Engineer: The surface to cover is a stretch of helix, strand and loop on an NAD-binding protein from Fusobacterium. The binder is a nanobody, numbered sequentially.

Target: MEADEIEKYTLLLANIERAEIIITATNDDNTNLMITQIAKKICNVPKVIARVFDPTRQKLYEDFGIETISPISLSIEKFKSLV

Starting binder: DVQLVESGGGLVQAGGSLRLSCAASGFTFSNYSMYWGRQAPGKGREWVSGITWDGGVIAYASSVKGRFTISRDNAKNTLYLQMNNLKPEDTALYYCVKSSRPGGYYLFPRDDDDYWGQGTQVTVSS

The predicted pose of the binder on its target:
Amino acid sequence: MEADEIEKYTLLLANIERAEIIITATNDDNTNLMITQIAKKICNVPKVIARVFDPTRQKLYEDFGIETISPISLSIEKFKSLV
Amino acid sequence: DVQLVESGGGLVQAGGSLRLSCAASGFTFSNYSMYWGRQAPGKGREWVSGITWDGGVIAYASSVKGRFTISRDNAKNTLYLQMNNLKPEDTALYYCVKSSRPGGYYLFPRDDDDYWGQGTQVTVSS
């Protein structure tokens, strides 16, 4: 289990630095955080965006310079656009 | 046998849009990351975009930032590339690419063991 998860992220590191933009929108906030931190802090990807399900974690992403998308905030914007 | 069949290319005026499709067969599509690559006349292959097997992680090259959108439909075994605001420099043969390994977070093709389709031609006139 742990070795398989470490291998996953290691293989990501081997290629991720070629991207200008990375978007993480998995269903797991921990996975999204790990990938975005690697992309932004280690690989210097210029634009990194994460979907955040747990709003209490949004500041953590922002403190690392990662842009966030909140599903609740987007839903509210859509409601406003329809009225 | 792995088969990737690209379609949706054609001739379009600058500023126009095209939607590319890649029909996949011969493997469990939903287990593999997929990419779009392209090759302009007289140039090497260029990675355009990648999407993980579950659709959860997506990456784009700087040359297509804000104009192209990658997506996949795992129920239909199909990869898509929506190309908007096309420019003459987007003229190329566009390839659908299957990662060699299942799962994981592969967003960029590895030249030595990924599977490349035959390609679909996109020509953008000025």

Does valine in place of Phe108 gain or lose affinity?

Analyst: It gains predicted affinity. Every judgment of binding here, like every structure, comes from computation rather than measurement. The starting binder has no reliable pose, whereas Val108, in CDR3, rests against target Asn15 and Ile16. A compact hydrophobic side chain probably fits there more easily than a ring. This variant becomes the reference, the best design so far.

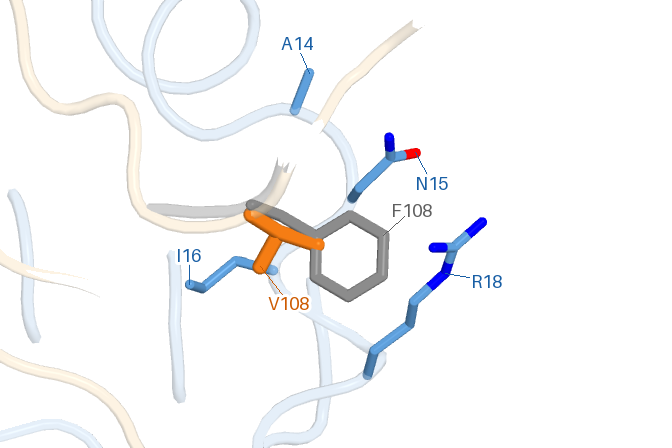
Valine (orange) in place of Phe108 (gray), near target Asn15 and Ile16 (blue). Only one of the repeated predictions is pictured each time, with dashes for its possible hydrogen bonds; the text follows the consensus of the predictions, so the two can differ.

Engineer: Does serine in place of Gly56 make a better or worse binder?

Analyst: Neither; it is predicted to be comparable, so the reference stays. Gly56, in CDR2, forms backbone hydrogen bonds with target Ala25 and Thr26. Serine keeps the first and trades the second for packing, while binder Val57 loses its packing on target Ile35.

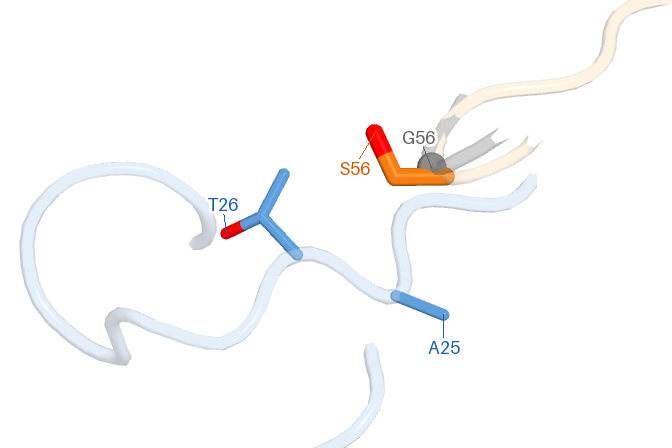
Serine in place of Gly56, with target Ala25 and Thr26.

Engineer: With aspartate in place of Ile58 and glutamate in place of Tyr105, is the target held more firmly?

Analyst: No, far less firmly in the model, with no reliable pose. Ile58 pairs its backbone with target Ile23, and Tyr105 lies against target Leu12, Leu13, Thr31 and Ile35. Charges are probably costly to bury on such nonpolar surfaces.

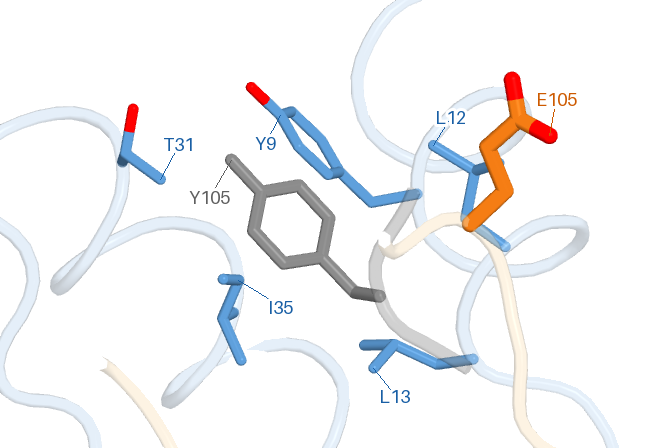
Glutamate in place of Tyr105, overlaid on the reference pose near target Leu12 and Ile35.

Engineer: What happens to affinity with serine in place of Gly56, arginine in place of Leu107 and leucine in place of Pro109?

Analyst: Predicted affinity falls sharply, and no dependable pose remains. Serine alone is tolerated, which points toward CDR3. Arginine brings charge where Leu107 meets target Ile16, and replacing Pro109, which grazes target Asn15 and Arg18, may loosen the loop.

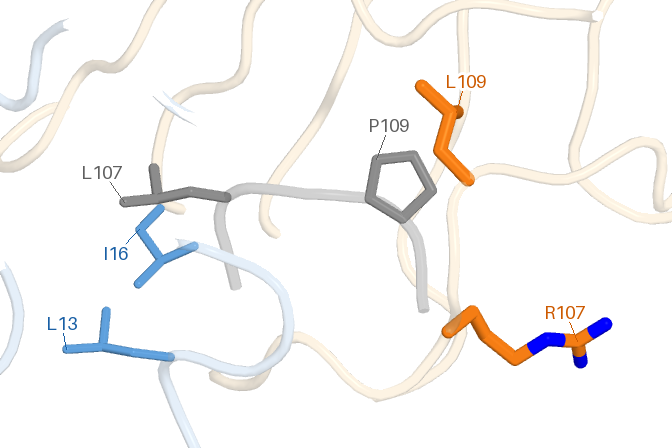
Arginine in place of Leu107 and leucine in place of Pro109, overlaid on the reference pose near target Leu13 and Ile16.

Engineer: Is the binder better or worse with threonine in place of Ile58 and phenylalanine in place of Tyr106?

Analyst: Worse, by prediction, and it sits differently. Thr58 loses the backbone bond to target Ile23, only brushing that residue and Ile49. Position 106 leaves target Leu12 to bond with and pack against Ile23 instead.

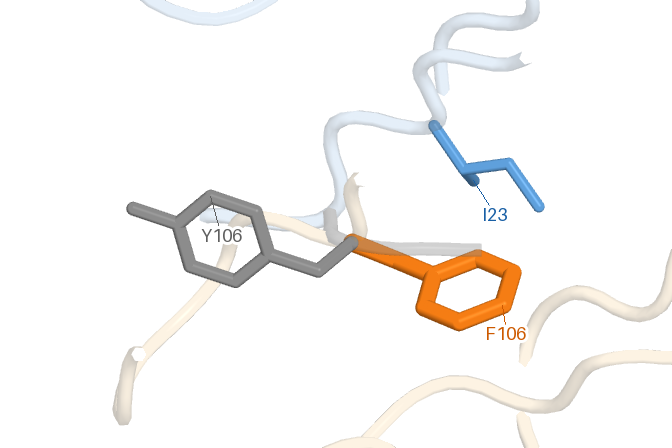
Phenylalanine in place of Tyr106 beside target Ile23, with the old binder overlaid on the new pose.

Engineer: Do lysine in place of Ile58, tyrosine in place of Gly103 and phenylalanine in place of Val108 tighten the hold?

Analyst: No, the modelled hold is far weaker, with no settled pose. Phe108 undoes the earlier gain at target Asn15 and Ile16, which may be enough. Lysine also adds charge near target Ile23, while Gly103 has no steady contact to lose.

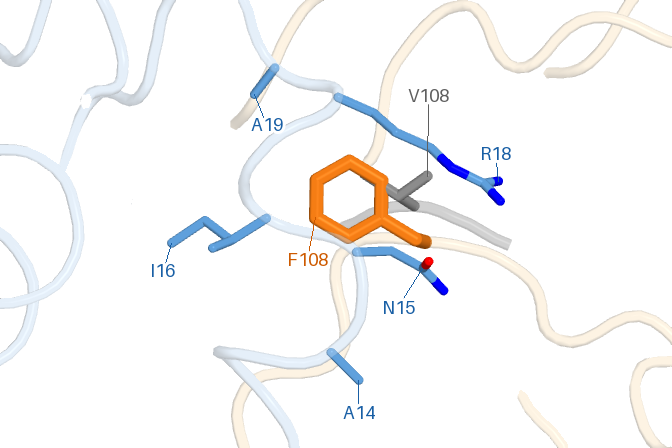
Phenylalanine in place of Val108, near target Asn15, Ile16 and Arg18.

Engineer: Is affinity gained or lost with glycine in place of Ala59 and asparagine in place of Pro109?

Analyst: Much is lost in the prediction, along with the pose. Ala59 only skims target Ile16, Ala19, Ile21 and Ile22, and Pro109's contacts are also light. Both substitutions free the backbone, so added flexibility is a possible cause.

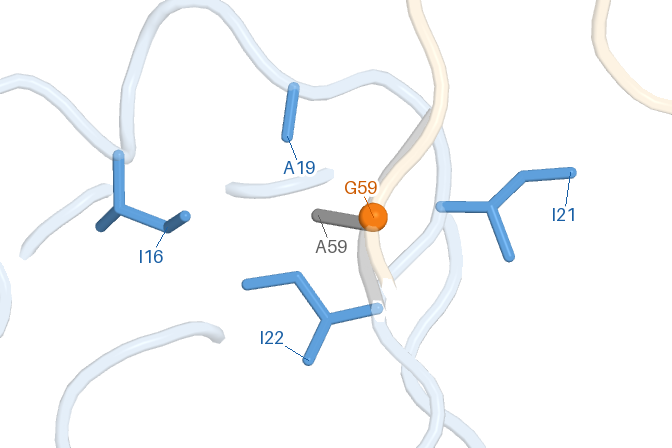
Glycine in place of Ala59, overlaid on the reference pose near target Ile16, Ile21 and Ile22.

Engineer: Do glutamine in place of Gly56 and glutamine in place of Tyr105 improve the binder?

Analyst: No, it is predicted to be worse, without a trustworthy pose. A long side chain may disturb the backbone bonds to target Ala25 and Thr26, and a polar amide is probably a poor substitute for the ring against target Leu12 and Ile35.

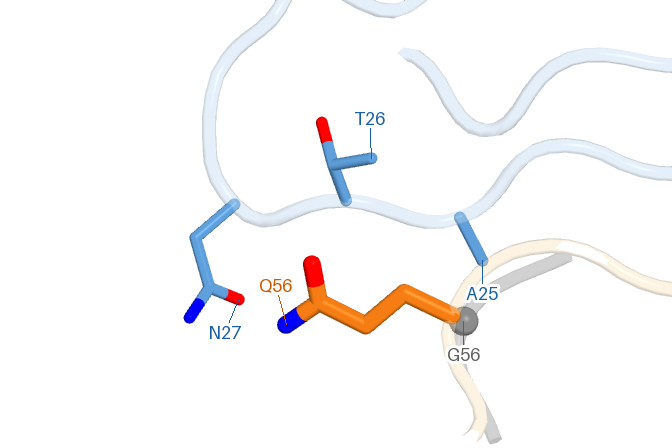
Glutamine in place of Gly56, near target Ala25, Thr26 and Asn27.

Engineer: How firm is the hold with phenylalanine in place of Ala59, proline in place of Tyr105 and serine in place of Pro109?

Analyst: Less firm, as computed, with no clear pose. Phenylalanine may crowd target Ile21 and Ile22, proline removes the aromatic surface facing target Leu12, and serine may relax CDR3. Their effects cannot be separated.

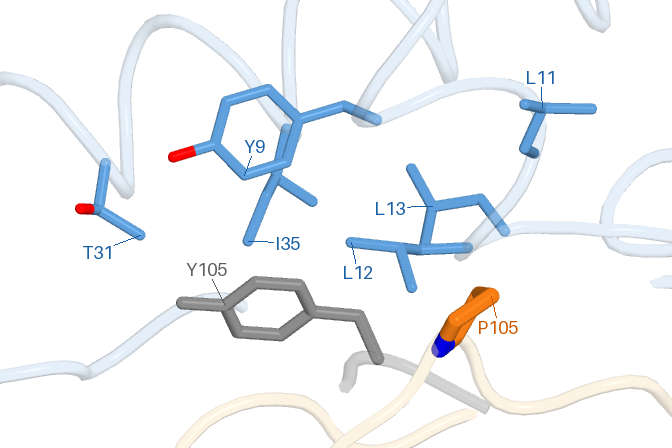
Proline in place of Tyr105, overlaid on the reference pose near target Leu12, Leu13 and Ile35.

Engineer: Does leucine in place of Arg110 change affinity?

Analyst: Predicted affinity is essentially conserved, and the reference stands. Arg110, in CDR3, just brushes target Leu11 and Asn15, while leucine settles against target Ala14. The charge seems dispensable, and the new packing brings no clear benefit.

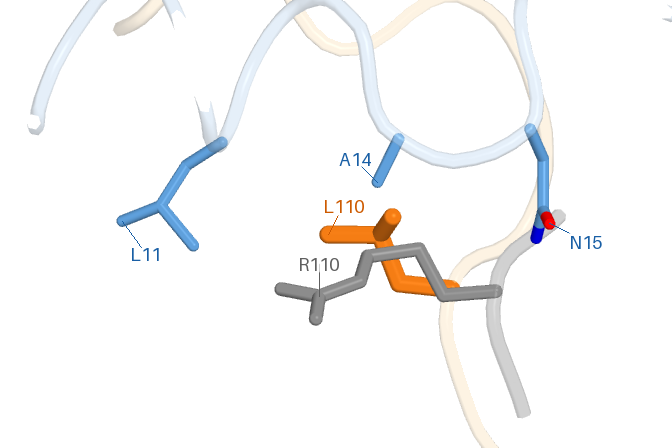
Leucine in place of Arg110, with target Leu11, Ala14 and Asn15.

Engineer: Is the binder better or worse with leucine in place of Gly56 and arginine in place of Gly104?

Analyst: Far worse in the prediction, with no reliable pose. Gly56 bonds to the target backbone at Ala25 and Thr26, and Gly104 grazes target Leu12. Either spot may lack room for a large side chain.

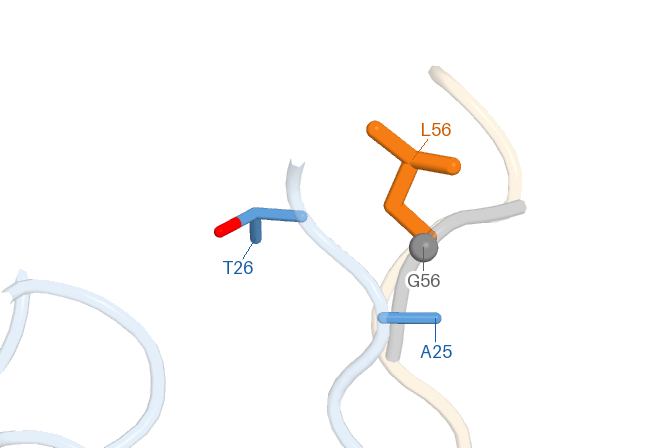
Leucine in place of Gly56, near target Ala25 and Thr26.

Engineer: Is the target bound more firmly with valine in place of Ile58 and phenylalanine in place of Tyr106?

Analyst: No, far less firmly by prediction, and the pose dissolves. The contacts at stake, with target Ile23 and Leu12, do not explain why such mild substitutions cost so much. Both variants with Phe106 lose ground, but both also shrink residue 58.

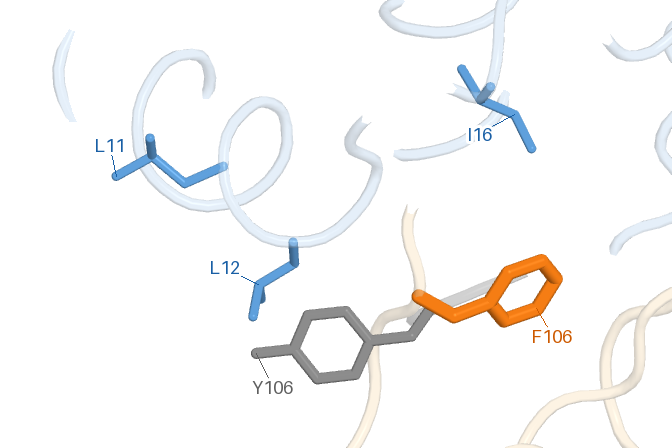
Phenylalanine in place of Tyr106, overlaid on the reference pose near target Leu11, Leu12 and Ile16.

Engineer: What about affinity with alanine in place of Gly56, tryptophan in place of Tyr105 and serine in place of Tyr106?

Analyst: Predicted affinity rises greatly, making this the reference. Trp105 keeps tyrosine's packing on target Leu12 and Ile35, gives up Leu13 and Thr31, and both packs against target Lys8 and hydrogen-bonds to its backbone. Tryptophan suits such a site, offering a broad nonpolar face and a ring NH. Ser106 only skims target Leu11 and Leu12, perhaps making room for binder Leu107, which now packs on Leu12. Ala56 keeps the bond to target Ala25 and leans on Thr26, though binder Val57 loses packing on target Thr24 and Ile35. No single substitution can take the credit.

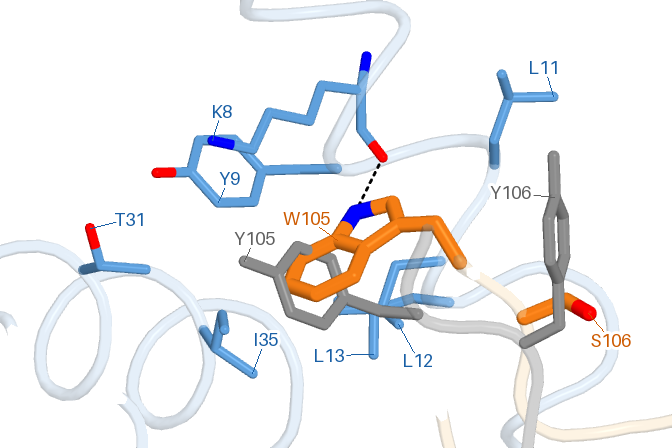
Tryptophan in place of Tyr105 and serine in place of Tyr106, near target Lys8, Leu12 and Ile35.

Engineer: Do serine in place of Ala56 and threonine in place of Pro109 make a better binder?

Analyst: No, a far worse one in the model, lacking a stable pose. Ala56 meets target Ala25 and Thr26, and Pro109's backbone now hydrogen-bonds to target Asn15. Since Ser56 is tolerated in the earlier reference, losing proline's rigidity is the likelier cause.

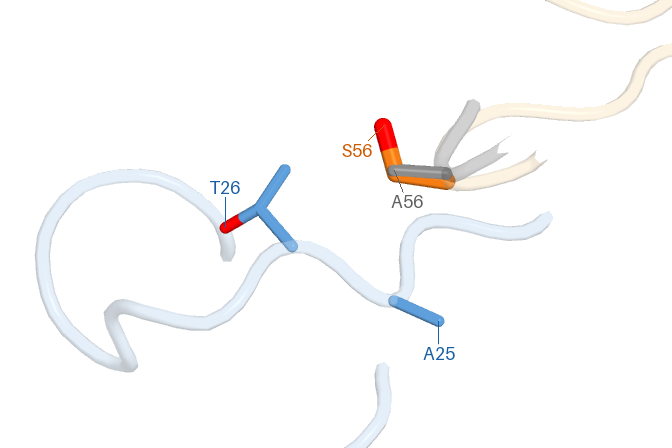
Serine in place of Ala56, with target Ala25 and Thr26.

Engineer: Is the hold firmer with tryptophan in place of Val57, leucine in place of Arg101 and leucine in place of Arg110?

Analyst: No, it is predicted to be far weaker, with no dependable pose. Val57 lightly touches target Ile22, Thr24, Ile35 and their neighbors, where tryptophan may not fit. Arg101 grazes target Leu11 and could also matter. Arg110 now packs on target Ala14, but leucine there is neutral in the earlier reference.

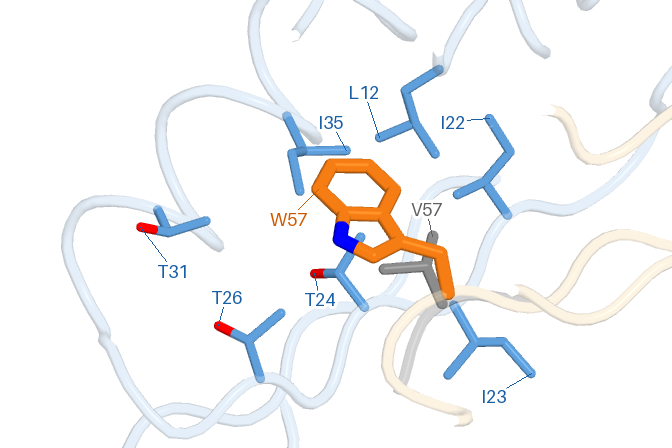
Tryptophan in place of Val57, overlaid on the reference pose near target Ile22, Thr24 and Ile35.

Engineer: Do tryptophan in place of Ile58 and aspartate in place of Ser99 gain or lose affinity?

Analyst: They gain predicted affinity, and this variant becomes the reference. Trp58 keeps the backbone bond to target Ile23 and adds packing on Ile23 and Ala25, a nonpolar surface suited to a broad ring. Binder Val57 gains packing on target Ile22 and Thr24, and Ala59 on Ile22, although Pro109 loses its bond to target Asn15. Residue 99 has no steady contact before or after, so tryptophan is the likelier contributor, though it is not isolated.

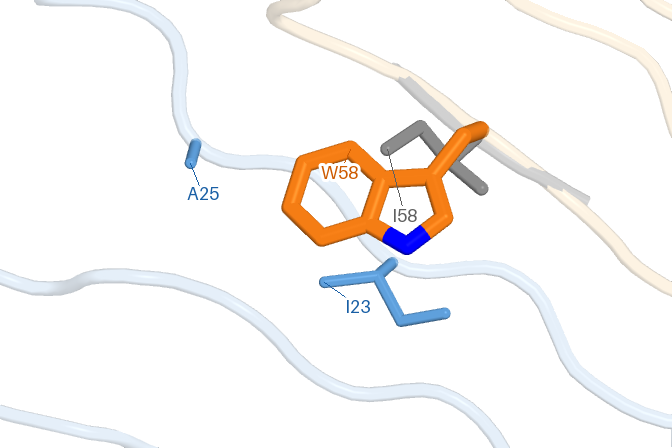
Tryptophan in place of Ile58, with target Ile23 and Ala25.

Engineer: Is the binder better or worse with serine in place of Ala56, isoleucine in place of Ser106 and glutamate in place of Leu107?

Analyst: Far worse, as computed, with no credible pose. Leu107 nestles among target Leu12, Ile16 and Ile22, where a carboxylate would probably be buried unpaired. The changes beside target Thr26 and Leu12, at binder positions 56 and 106, may also contribute.

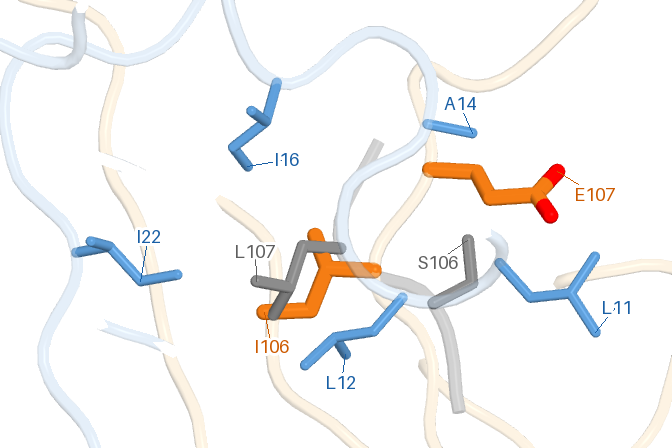
Glutamate in place of Leu107 and isoleucine in place of Ser106, overlaid on the reference pose near target Leu12, Ile16 and Ile22.

Engineer: Do leucine in place of Trp58, proline in place of Ala59 and isoleucine in place of Ser106 hold the target more firmly?

Analyst: No, far less firmly in the prediction, with no settled pose. Leucine offers target Ile23 and Ala25 less surface. Proline, replacing an alanine that rests on target Ile22, may distort the paired strand. Isoleucine's effect near target Leu12 remains unresolved.

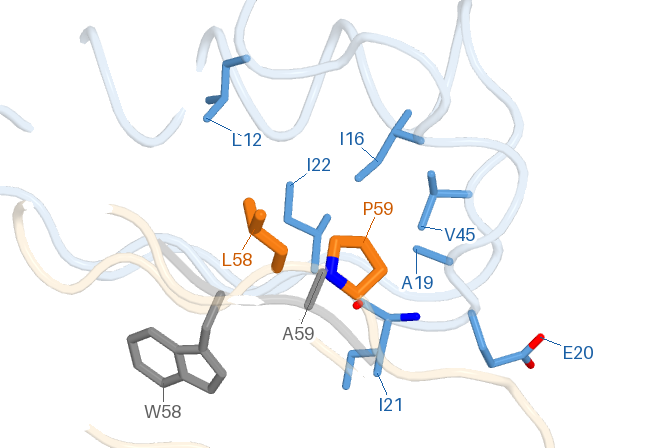
Leucine in place of Trp58 and proline in place of Ala59, overlaid on the reference pose near target Ile21 and Ile22.

Engineer: Where does affinity go with valine in place of Ala59, arginine in place of Leu107 and glycine in place of Asp111?

Analyst: Steeply down, by prediction, leaving no reliable pose. Arginine puts charge into Leu107's hydrophobic site, and valine may crowd target Ile22. Asp111 makes no steady target contact, so any effect there is probably indirect.

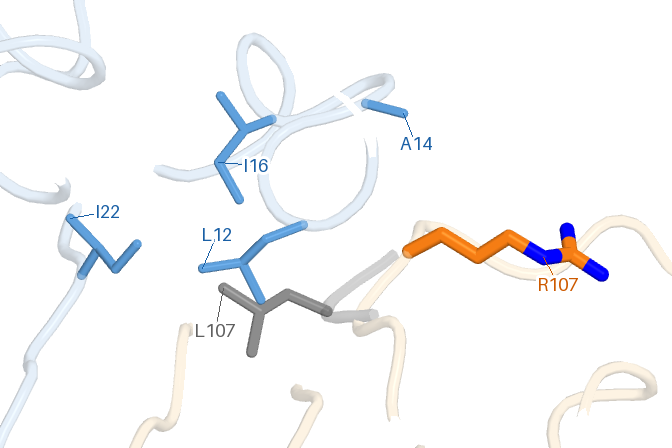
Arginine in place of Leu107, overlaid on the reference pose near target Leu12, Ile16 and Ile22.

Engineer: Which design is best overall?

Analyst: The current reference, carrying Ala56, Trp58, Asp99, Trp105, Ser106 and Val108. It is predicted to bind far better than the start, with moderate confidence in the interface.

Final binder: DVQLVESGGGLVQAGGSLRLSCAASGFTFSNYSMYWGRQAPGKGREWVSGITWDGAVWAYASSVKGRFTISRDNAKNTLYLQMNNLKPEDTALYYCVKDSRPGGWSLVPRDDDDYWGQGTQVTVSS

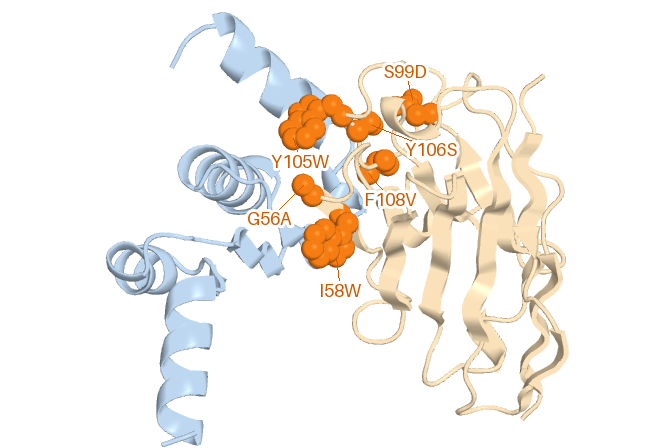
The final complex, with the target pale blue, the binder pale orange and side chains changed from the start as orange spheres.

Engineer: What does this target want from a binder?

Analyst: The predictions favor backbone pairing backed by hydrophobic packing. Binder Ala56, Trp58 and framework Tyr60 bond to the target backbone at Ala25, Ile23, Ile21 and Glu20. That stretch seems to suit small residues at 56 and 59, valine at 57 and a broad aromatic at 58. Elsewhere in the framework, Trp47 covers target Arg18 and Ala19, and Lys65 forms a salt bridge with target Glu20.

In CDR3, they favor tryptophan at 105 against target Lys8, Leu12 and Ile35, serine beside it, leucine at 107 among target Leu12, Ile16 and Ile22, and compact valine at 108. They disfavor charge at 58, 105 or 107, bulk at 56, 57 or 108, and replacing Ala59 or Pro109, though most of those warnings rest on combined substitutions.